# Side-chain replacements in a minibinder for a putative pterin-4-alpha-carbinolamine dehydratase

A protein surface that mixes exposed backbone, hydrocarbon and charge poses a chemical problem: a binder has to cover the nonpolar parts without stranding the polar groups it takes away from water. Here that surface belongs to a bacterial putative pterin-4-alpha-carbinolamine dehydratase.

Target sequence: MTSLSKQSCEPCRSDSTPLKEEEISTLLSQIPDWERVVTDGTPRLRRSFSFEGYPPCLDFANRVGAIAEEEDHHPQLIIEWGKVTVLWWTHTINGLHRNDFILAARCDEIYQQNR

Starting binder, 92 residues: DDDRYVYYFVAVYIDDDGNAVVRVSRFAIDKDGDIYRGDVVMRFKNPDIDVVAFFDDEDETLYVIVRDGNEYYVVAIDDDGNIRFFSFRDDR

Co-folded model of the target and the binder:
Amino acid sequence: MTSLSKQSCEPCRSDSTPLKEEEISTLLSQIPDWERVVTDGTPRLRRSFSFEGYPPCLDFANRVGAIAEEEDHHPQLIIEWGKVTVLWWTHTINGLHRNDFILAARCDEIYQQNR
Amino acid sequence: DDDRYVYYFVAVYIDDDGNAVVRVSRFAIDKDGDIYRGDVVMRFKNPDIDVVAFFDDEDETLYVIVRDGNEYYVVAIDDDGNIRFFSFRDDR
């Protein structure tokens, strides 16, 4: 099985086919620390990352920002003392695209490298 | 910029847990009416923060600066929606 974090993102178009529930379940199993949440009827991927203090949170947020810039796909970032929460979803389909799972997996790699 | 309207929203409030919250949102609306939203939320245990926001025309970047005691936290959002964070301490 090819690692999600190493897969290439594809442009998401407004007419992209929605992921089947079976596909979503398979993708979620590869990023077990992430959860699917629904906000205002829109599903999103969410994970919180722990740090010691605020400056390490900003460093992590900057690294996440770099992959967001590279892929032109931006998450919601919630930053507080000792914790960064990242949410991925795709606005143009008001839901989850394969890219959201790929980028979530890349956040996990960034976090592992910062240990 | 390219047939796109960009709006910024900065909100400062106290949440239900007593944290000061600074929310910075960027909305890009293209000619077809599709909305692309970027969103940053920063929470601070100290509710007595100071916030300054300004747009720098030369680099087309929104800067939001948050002071929490002697610590300064900066979020910058450029014209393309790319987000950067900085921090520094002022000992003056």

The target site comprises a strand from Gln76 to Glu80, a helical face from Tyr54 to Glu69, and loops carrying Arg13, Asp72, His74, Pro75, His91 and Thr92. The binder's third strand pairs with the target strand, and its seventh lies against the helical face.

Every structure and every effect described here is computed rather than measured. Each candidate is made from, and compared with, the best design so far, called the template. Replacements always refer to the binder.

## Met42Val and Asn82Arg

The first candidate carries Met42Val and Asn82Arg, and its predicted binding is weaker than the template's. Arg82 gains a salt bridge to target Glu69, but the shorter Val42 trades target Tyr54 for Ile79. Binder Phe44 also leaves Tyr54, and binder Asp78 comes close to the like-charged Glu69. These costs may outweigh the new ion pair.

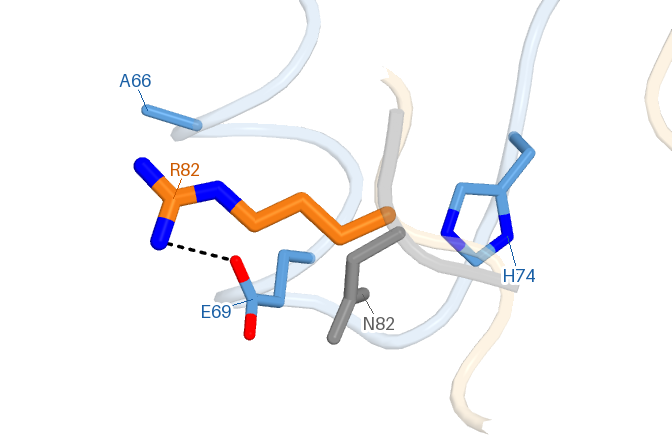
Asn82Arg beside target Ala66, Glu69 and His74, with the old side chain gray, the new one orange and target residues blue. Each close-up shows one of several predicted models, with close polar atoms joined by dashes; the text follows the consensus of the predictions, so the two can differ.

## Tyr36His and Phe85Leu

With Tyr36His and Phe85Leu, modelled recognition of the target improves. His36 only grazes target His91 and Thr92, whereas tyrosine rested on Thr92. Leu85 keeps target Leu58, Ala61 and Ile79 and the backbone hydrogen bond to Asn62, but gives up Leu77. Leucine may fit the helical face more comfortably, though the contacts do not explain the gain. Both replacements enter the template.

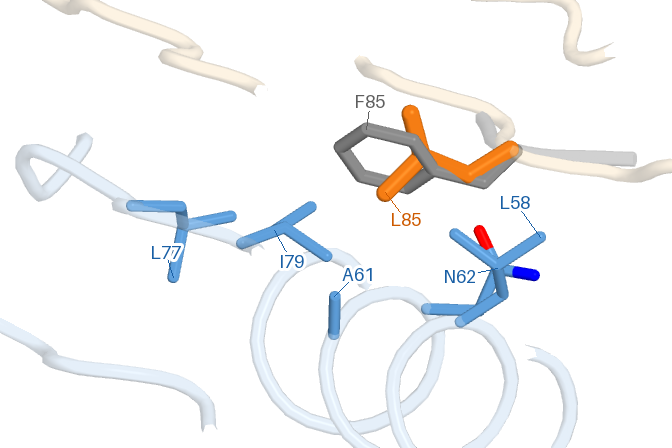
Phe85Leu among target Leu58, Ala61, Asn62, Leu77 and Ile79.

## Asp34Arg and Leu85Lys

After Asp34Arg and Leu85Lys, predicted binding deteriorates sharply, and no reliable complex emerges. Asp34 lies against target Thr92 in the template, while Leu85 covers a nonpolar patch. Burying lysine's charge there would plausibly be costly, although this pair cannot separate the two effects.

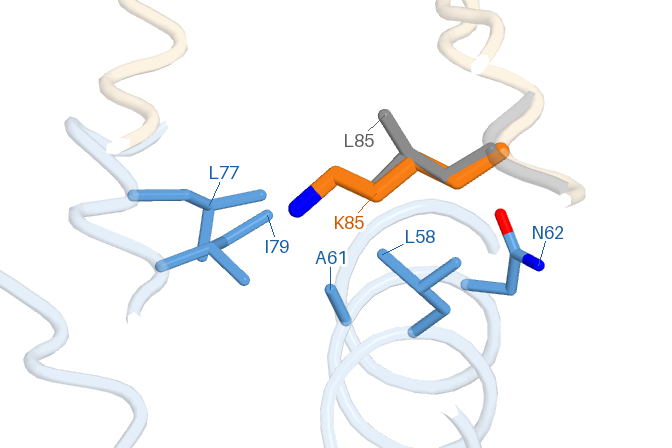
Leu85Lys laid onto the earlier pose, near target Leu58, Ala61, Asn62, Leu77 and Ile79.

## Met42Leu and Tyr73Met

Once Met42Leu and Tyr73Met are in the sequence, expected affinity is lower. Met73, on the sixth strand, keeps target Tyr54 and adds Leu58. Leu42, like valine before it, moves from Tyr54 to Ile79. Methionine's reach at 42 or the aromatic ring at 73 may be what is missed.

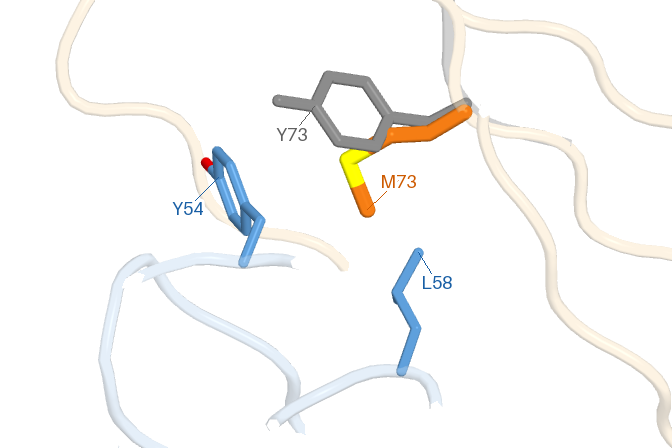
Tyr73Met beside target Tyr54 and Leu58.

## Tyr73Arg and Asn82His

The calculations indicate that Tyr73Arg with Asn82His disfavors complex formation. Arg73 still meets target Tyr54, and His82 adds a backbone hydrogen bond to Glu69. However, binder Arg43 loses its hydrogen bond to Tyr54 and Phe44 slips off that residue. A looser hold on Tyr54 may outweigh the gains elsewhere.

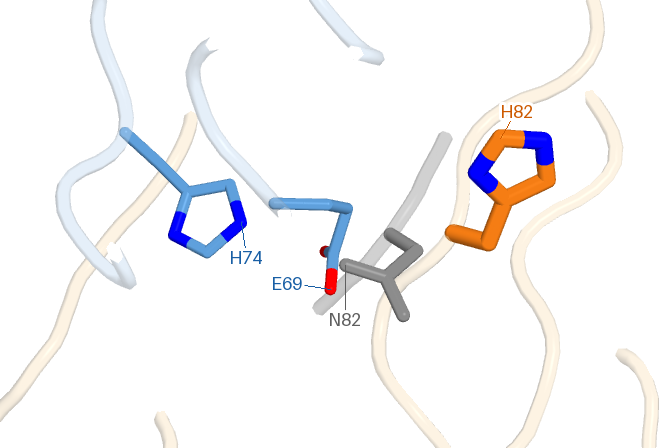
Asn82His beside target Glu69 and His74.

## Asp39Ile and Asn82Arg

The next candidate combines Asp39Ile and Asn82Arg, and its computed binding is weaker. Ile39 preserves backbone pairing with target Leu77, but its hydrocarbon side chain cannot make aspartate's hydrogen bond to Gln76. Arg82 touches Glu69 without forming a salt bridge this time, so nothing obvious compensates.

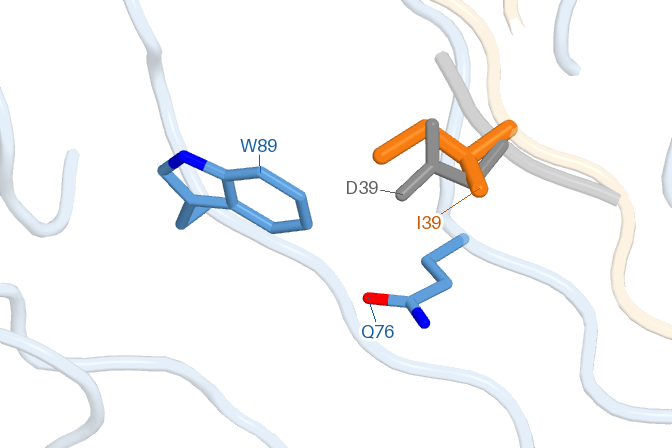
Asp39Ile near target Gln76 and Trp89.

## Arg23Gln and Arg43Thr

In the Arg23Gln and Arg43Thr candidate, predicted recognition is far poorer, with no dependable placement of the binder. Arg23 only brushes target Gln76, whereas Arg43 pairs its backbone with Ile79 and forms a salt bridge with Glu80. Threonine is short and uncharged, making position 43 the likelier cause.

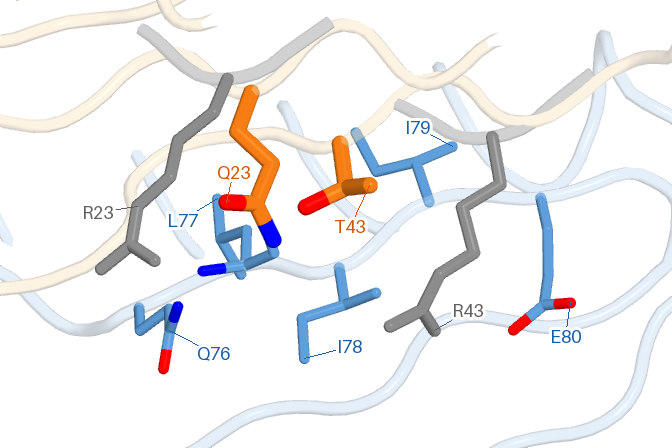
Arg43Thr and Arg23Gln laid onto the earlier pose, along target Gln76 to Glu80.

## Arg37Lys and Val40Phe

Modelled binding falls steeply after Arg37Lys and Val40Phe, and the binder's position becomes uncertain. Both original residues make only marginal contact, Arg37 with target His74 and His91, and Val40 with Leu77 and Ile79. Lysine preserves the charge, so suspicion falls on the phenyl ring, which may crowd the paired strands.

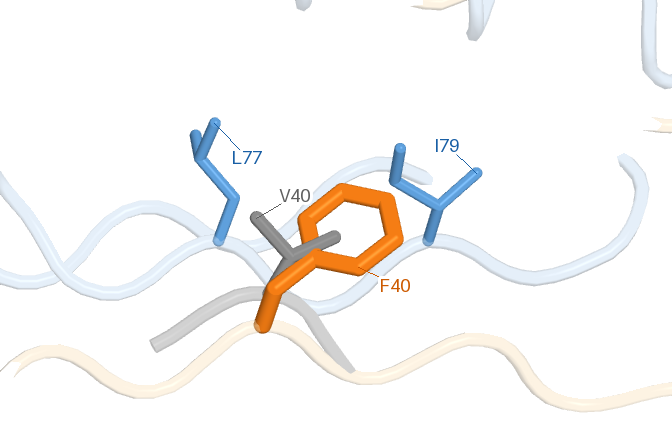
Val40Phe beside target Leu77 and Ile79.

## Arg23Glu and Leu85Lys

With Arg23Glu and Leu85Lys, expected affinity is much lower, and no credible complex forms. Glu23 reverses a charge at the fringe, near target Gln76. Lysine at 85 has now fared badly with different partners, strengthening the inference that the patch around target Leu58 and Ala61 resists charge.

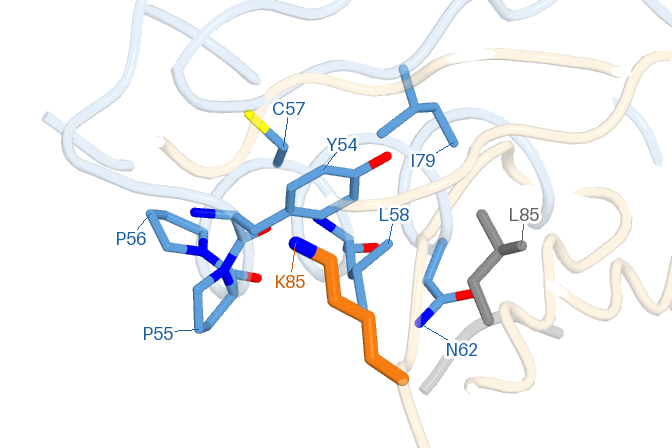
Leu85Lys laid onto the earlier pose, near target Tyr54 to Leu58, Asn62 and Ile79.

## Arg43Glu and Asp80Arg

The calculations indicate that Arg43Glu with Asp80Arg strongly disfavors the complex, leaving its geometry unresolved. Binder Asp80 is a loop residue just within reach of target Asp72 and His74. Glu43 would face target Glu80, turning an attraction into a repulsion, which is the more evident liability.

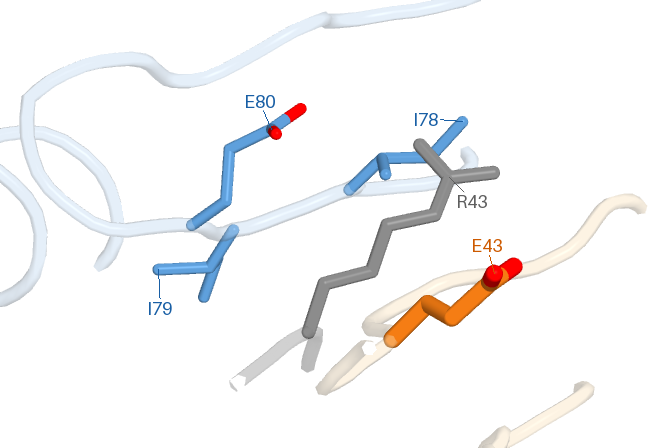
Arg43Glu laid onto the earlier pose, beside target Ile78, Ile79 and Glu80.

## Asp34Leu and Met42Ile

This candidate carries Asp34Leu and Met42Ile, and its predicted binding is far weaker. Leu34 makes no lasting contact where aspartate touched target Thr92, and binder Leu85 loses Ala61. Ile42 exchanges Tyr54 for Ile79, as valine and leucine did, suggesting that branched side chains cannot match methionine's reach.

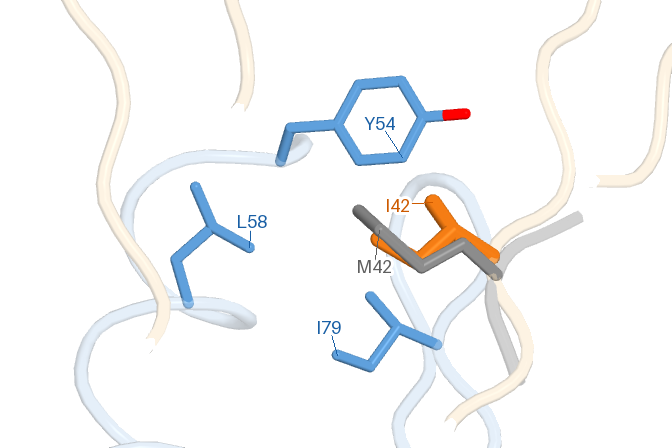
Met42Ile near target Tyr54, Leu58 and Ile79.

## Val41Gly and Arg43His

With Val41Gly and Arg43His, modelled recognition is poorer. Backbone pairing survives, but Gly41 has no side chain to rest on target Ile78. His43 touches Ile78 and Glu80 without the salt bridge, and binder Asp39 loses its hydrogen bond to Gln76. Pairing apparently needs side-chain support.

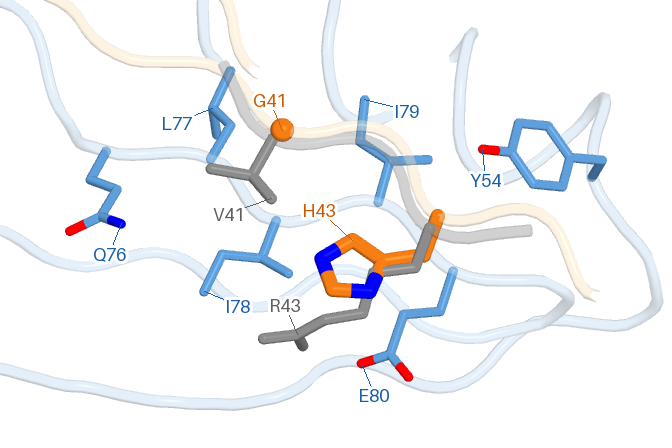
Arg43His and Val41Gly near target Tyr54 and Gln76 to Glu80.

## Arg37Ile and Ile83Leu

Predicted binding improves after Arg37Ile and Ile83Leu. Ile37 settles against target His91, which arginine only skimmed. Leu83 gives up isoleucine's contact with Gly65 and lies loosely near Ala61, Asn62 and Leu77, while binder Leu85 loses Ile79. Nonpolar cover for the His91 ring could explain the gain, though neither replacement is isolated. Both join the template.

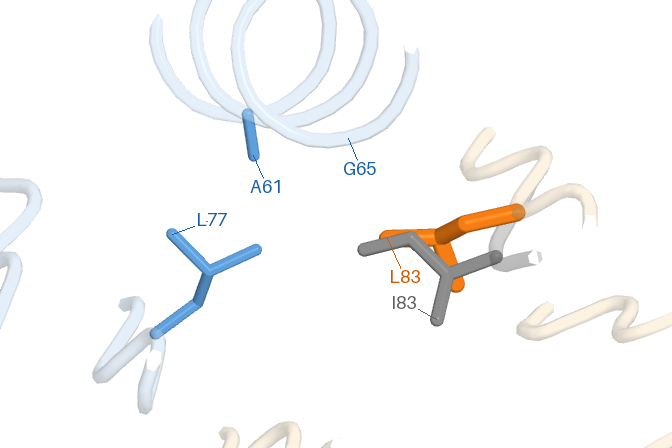
Ile83Leu near target Ala61, Gly65 and Leu77.

## Val41Asn and Ser87Ala

Once Val41Asn and Ser87Ala are present, expected affinity is much lower. Asn41 retains valine's backbone pairing and its contact with target Ile78, and position 87 stays peripheral, near Leu58. The contacts do not account for so large a drop. Asparagine's polarity and lower preference for strands may contribute.

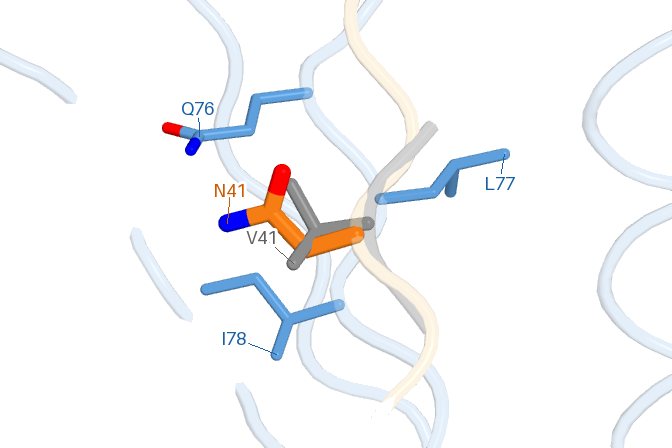
Val41Asn beside target Gln76, Leu77 and Ile78.

## Met42Ile and Leu85Phe

The calculations indicate that Met42Ile with Leu85Phe strongly disfavors complex formation. Phe85 reaches target Leu77 and Ile79 again, and binder Arg84 gains a salt bridge to Glu69, so more contact need not mean a better design. Ile42 again leaves Tyr54, a plausible cost, though the ring at 85 may share responsibility.

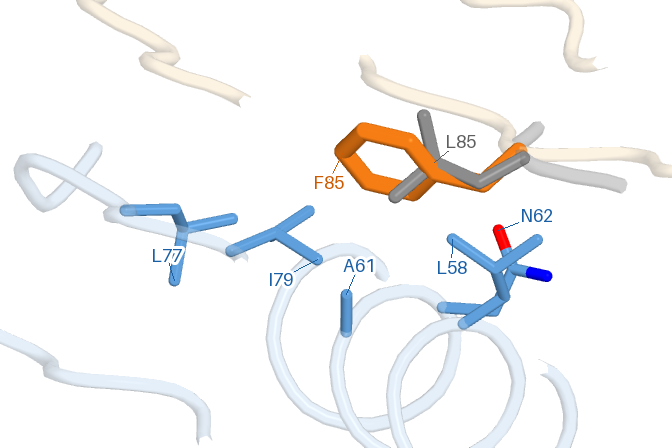
Leu85Phe among target Leu58, Ala61, Asn62, Leu77 and Ile79.

## Val40Trp and Leu85Gln

The Val40Trp and Leu85Gln candidate has far weaker predicted binding and no trustworthy bound arrangement. Tryptophan puts a large ring where valine lightly touched target Leu77 and Ile79. Glutamine brings a polar amide to the patch at Leu58 and Ala61. Either crowding or buried polarity could be responsible.

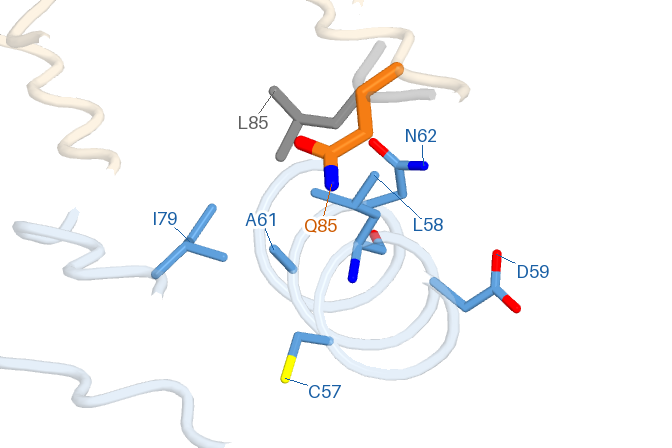
Leu85Gln laid onto the earlier pose, near target Cys57, Leu58, Asp59, Ala61, Asn62 and Ile79.

## Tyr73Glu and Ser87Tyr

With Tyr73Glu and Ser87Tyr, modelled recognition is far poorer, and the binder docks differently. Glu73 leaves target Tyr54 and hydrogen-bonds to the backbone of target Asp40 and Gly41, close to Asp40's like charge. Tyr87 also lies on Asp40. These contacts describe another pose and do not show why the original is abandoned.

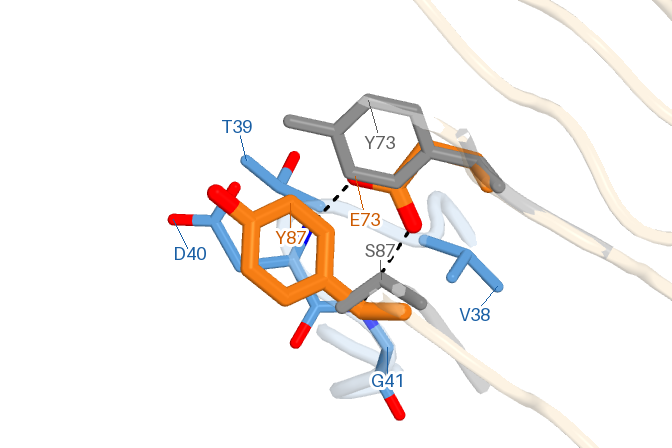
Tyr73Glu and Ser87Tyr near target Val38, Thr39, Asp40 and Gly41, with the old binder laid onto the new pose.

## Gly38Phe and Val40Ile

Predicted binding improves after Gly38Phe and Val40Ile. Phe38 covers target His74, Pro75 and Leu77, where glycine offered almost nothing, and Ile40 now rests on Leu77. Binder Asp39 extends its backbone pairing to Pro75, and binder Arg4 gains a salt bridge to Asp72. The pair appears to fill vacant space, with position 40 accepting modest growth. Both enter the template.

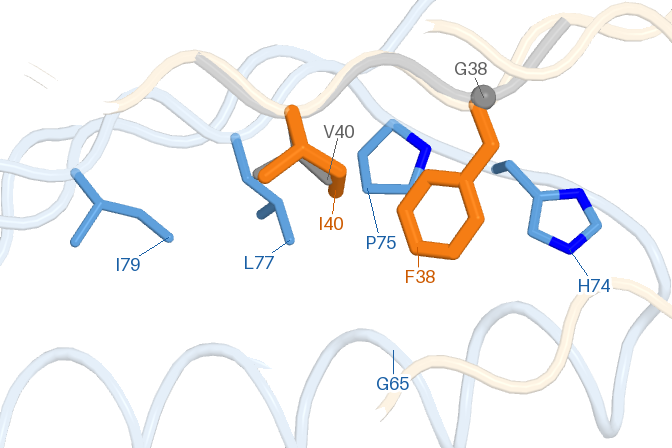
Gly38Phe and Val40Ile near target Gly65, His74, Pro75, Leu77 and Ile79.

## Asp32Glu and Asp34Arg

With Asp32Glu and Asp34Arg, expected affinity is about unchanged, and the template stays. Glu32 loses aspartate's loop salt bridge to target Arg13, while Arg34 keeps the Thr92 contact. Unless the effects cancel, this edge is forgiving, which further implicates lysine in the earlier Asp34Arg and Leu85Lys result.

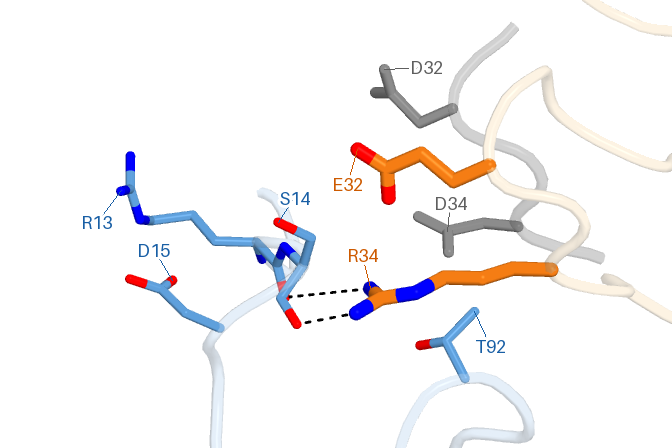
Asp34Arg and Asp32Glu near target Arg13, Ser14, Asp15 and Thr92.

## The final design

The best design carries Tyr36His, Arg37Ile, Gly38Phe, Val40Ile, Ile83Leu and Phe85Leu. Its predicted binding is far better than that of the start, and its interface is modelled with confidence.

Final sequence: DDDRYVYYFVAVYIDDDGNAVVRVSRFAIDKDGDIHIFDIVMRFKNPDIDVVAFFDDEDETLYVIVRDGNEYYVVAIDDDGNLRLFSFRDDR

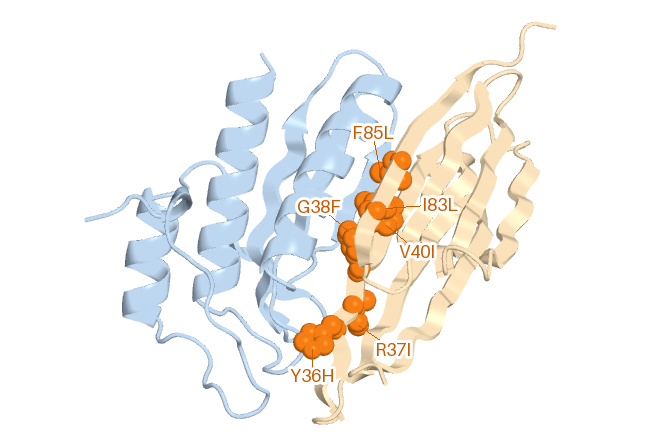
The final complex, with the target pale blue, the binder pale orange and side chains that differ from the start as orange spheres.

## What this target wants

Because the replacements come in pairs, preferences at single positions are inferences. The predictions favor a binder strand paired through positions 39, 41 and 43 with target Pro75, Leu77 and Ile79. Its side chains should match their neighbors: aspartate at 39 for target Gln76, valine at 41 for Ile78, and arginine at 43 for Glu80.

Around that strand they favor fitted nonpolar contact: isoleucine at 37 on target His91, phenylalanine at 38 over His74, Pro75 and Leu77, and isoleucine at 40 on Leu77. Binder Met42, Phe44 and Tyr73 hold target Tyr54, while leucine at 85 suits the helical face at Leu58 and Asn62.

The predictions argue against large rings at 40, glycine or asparagine at 41, branched residues at 42, loss of the positive charge at 43, and lysine or glutamine at 85. Added polar contacts with target Glu69 rescue none of the candidates that make them, so the strand pairing and the hold on Tyr54 appear to come first.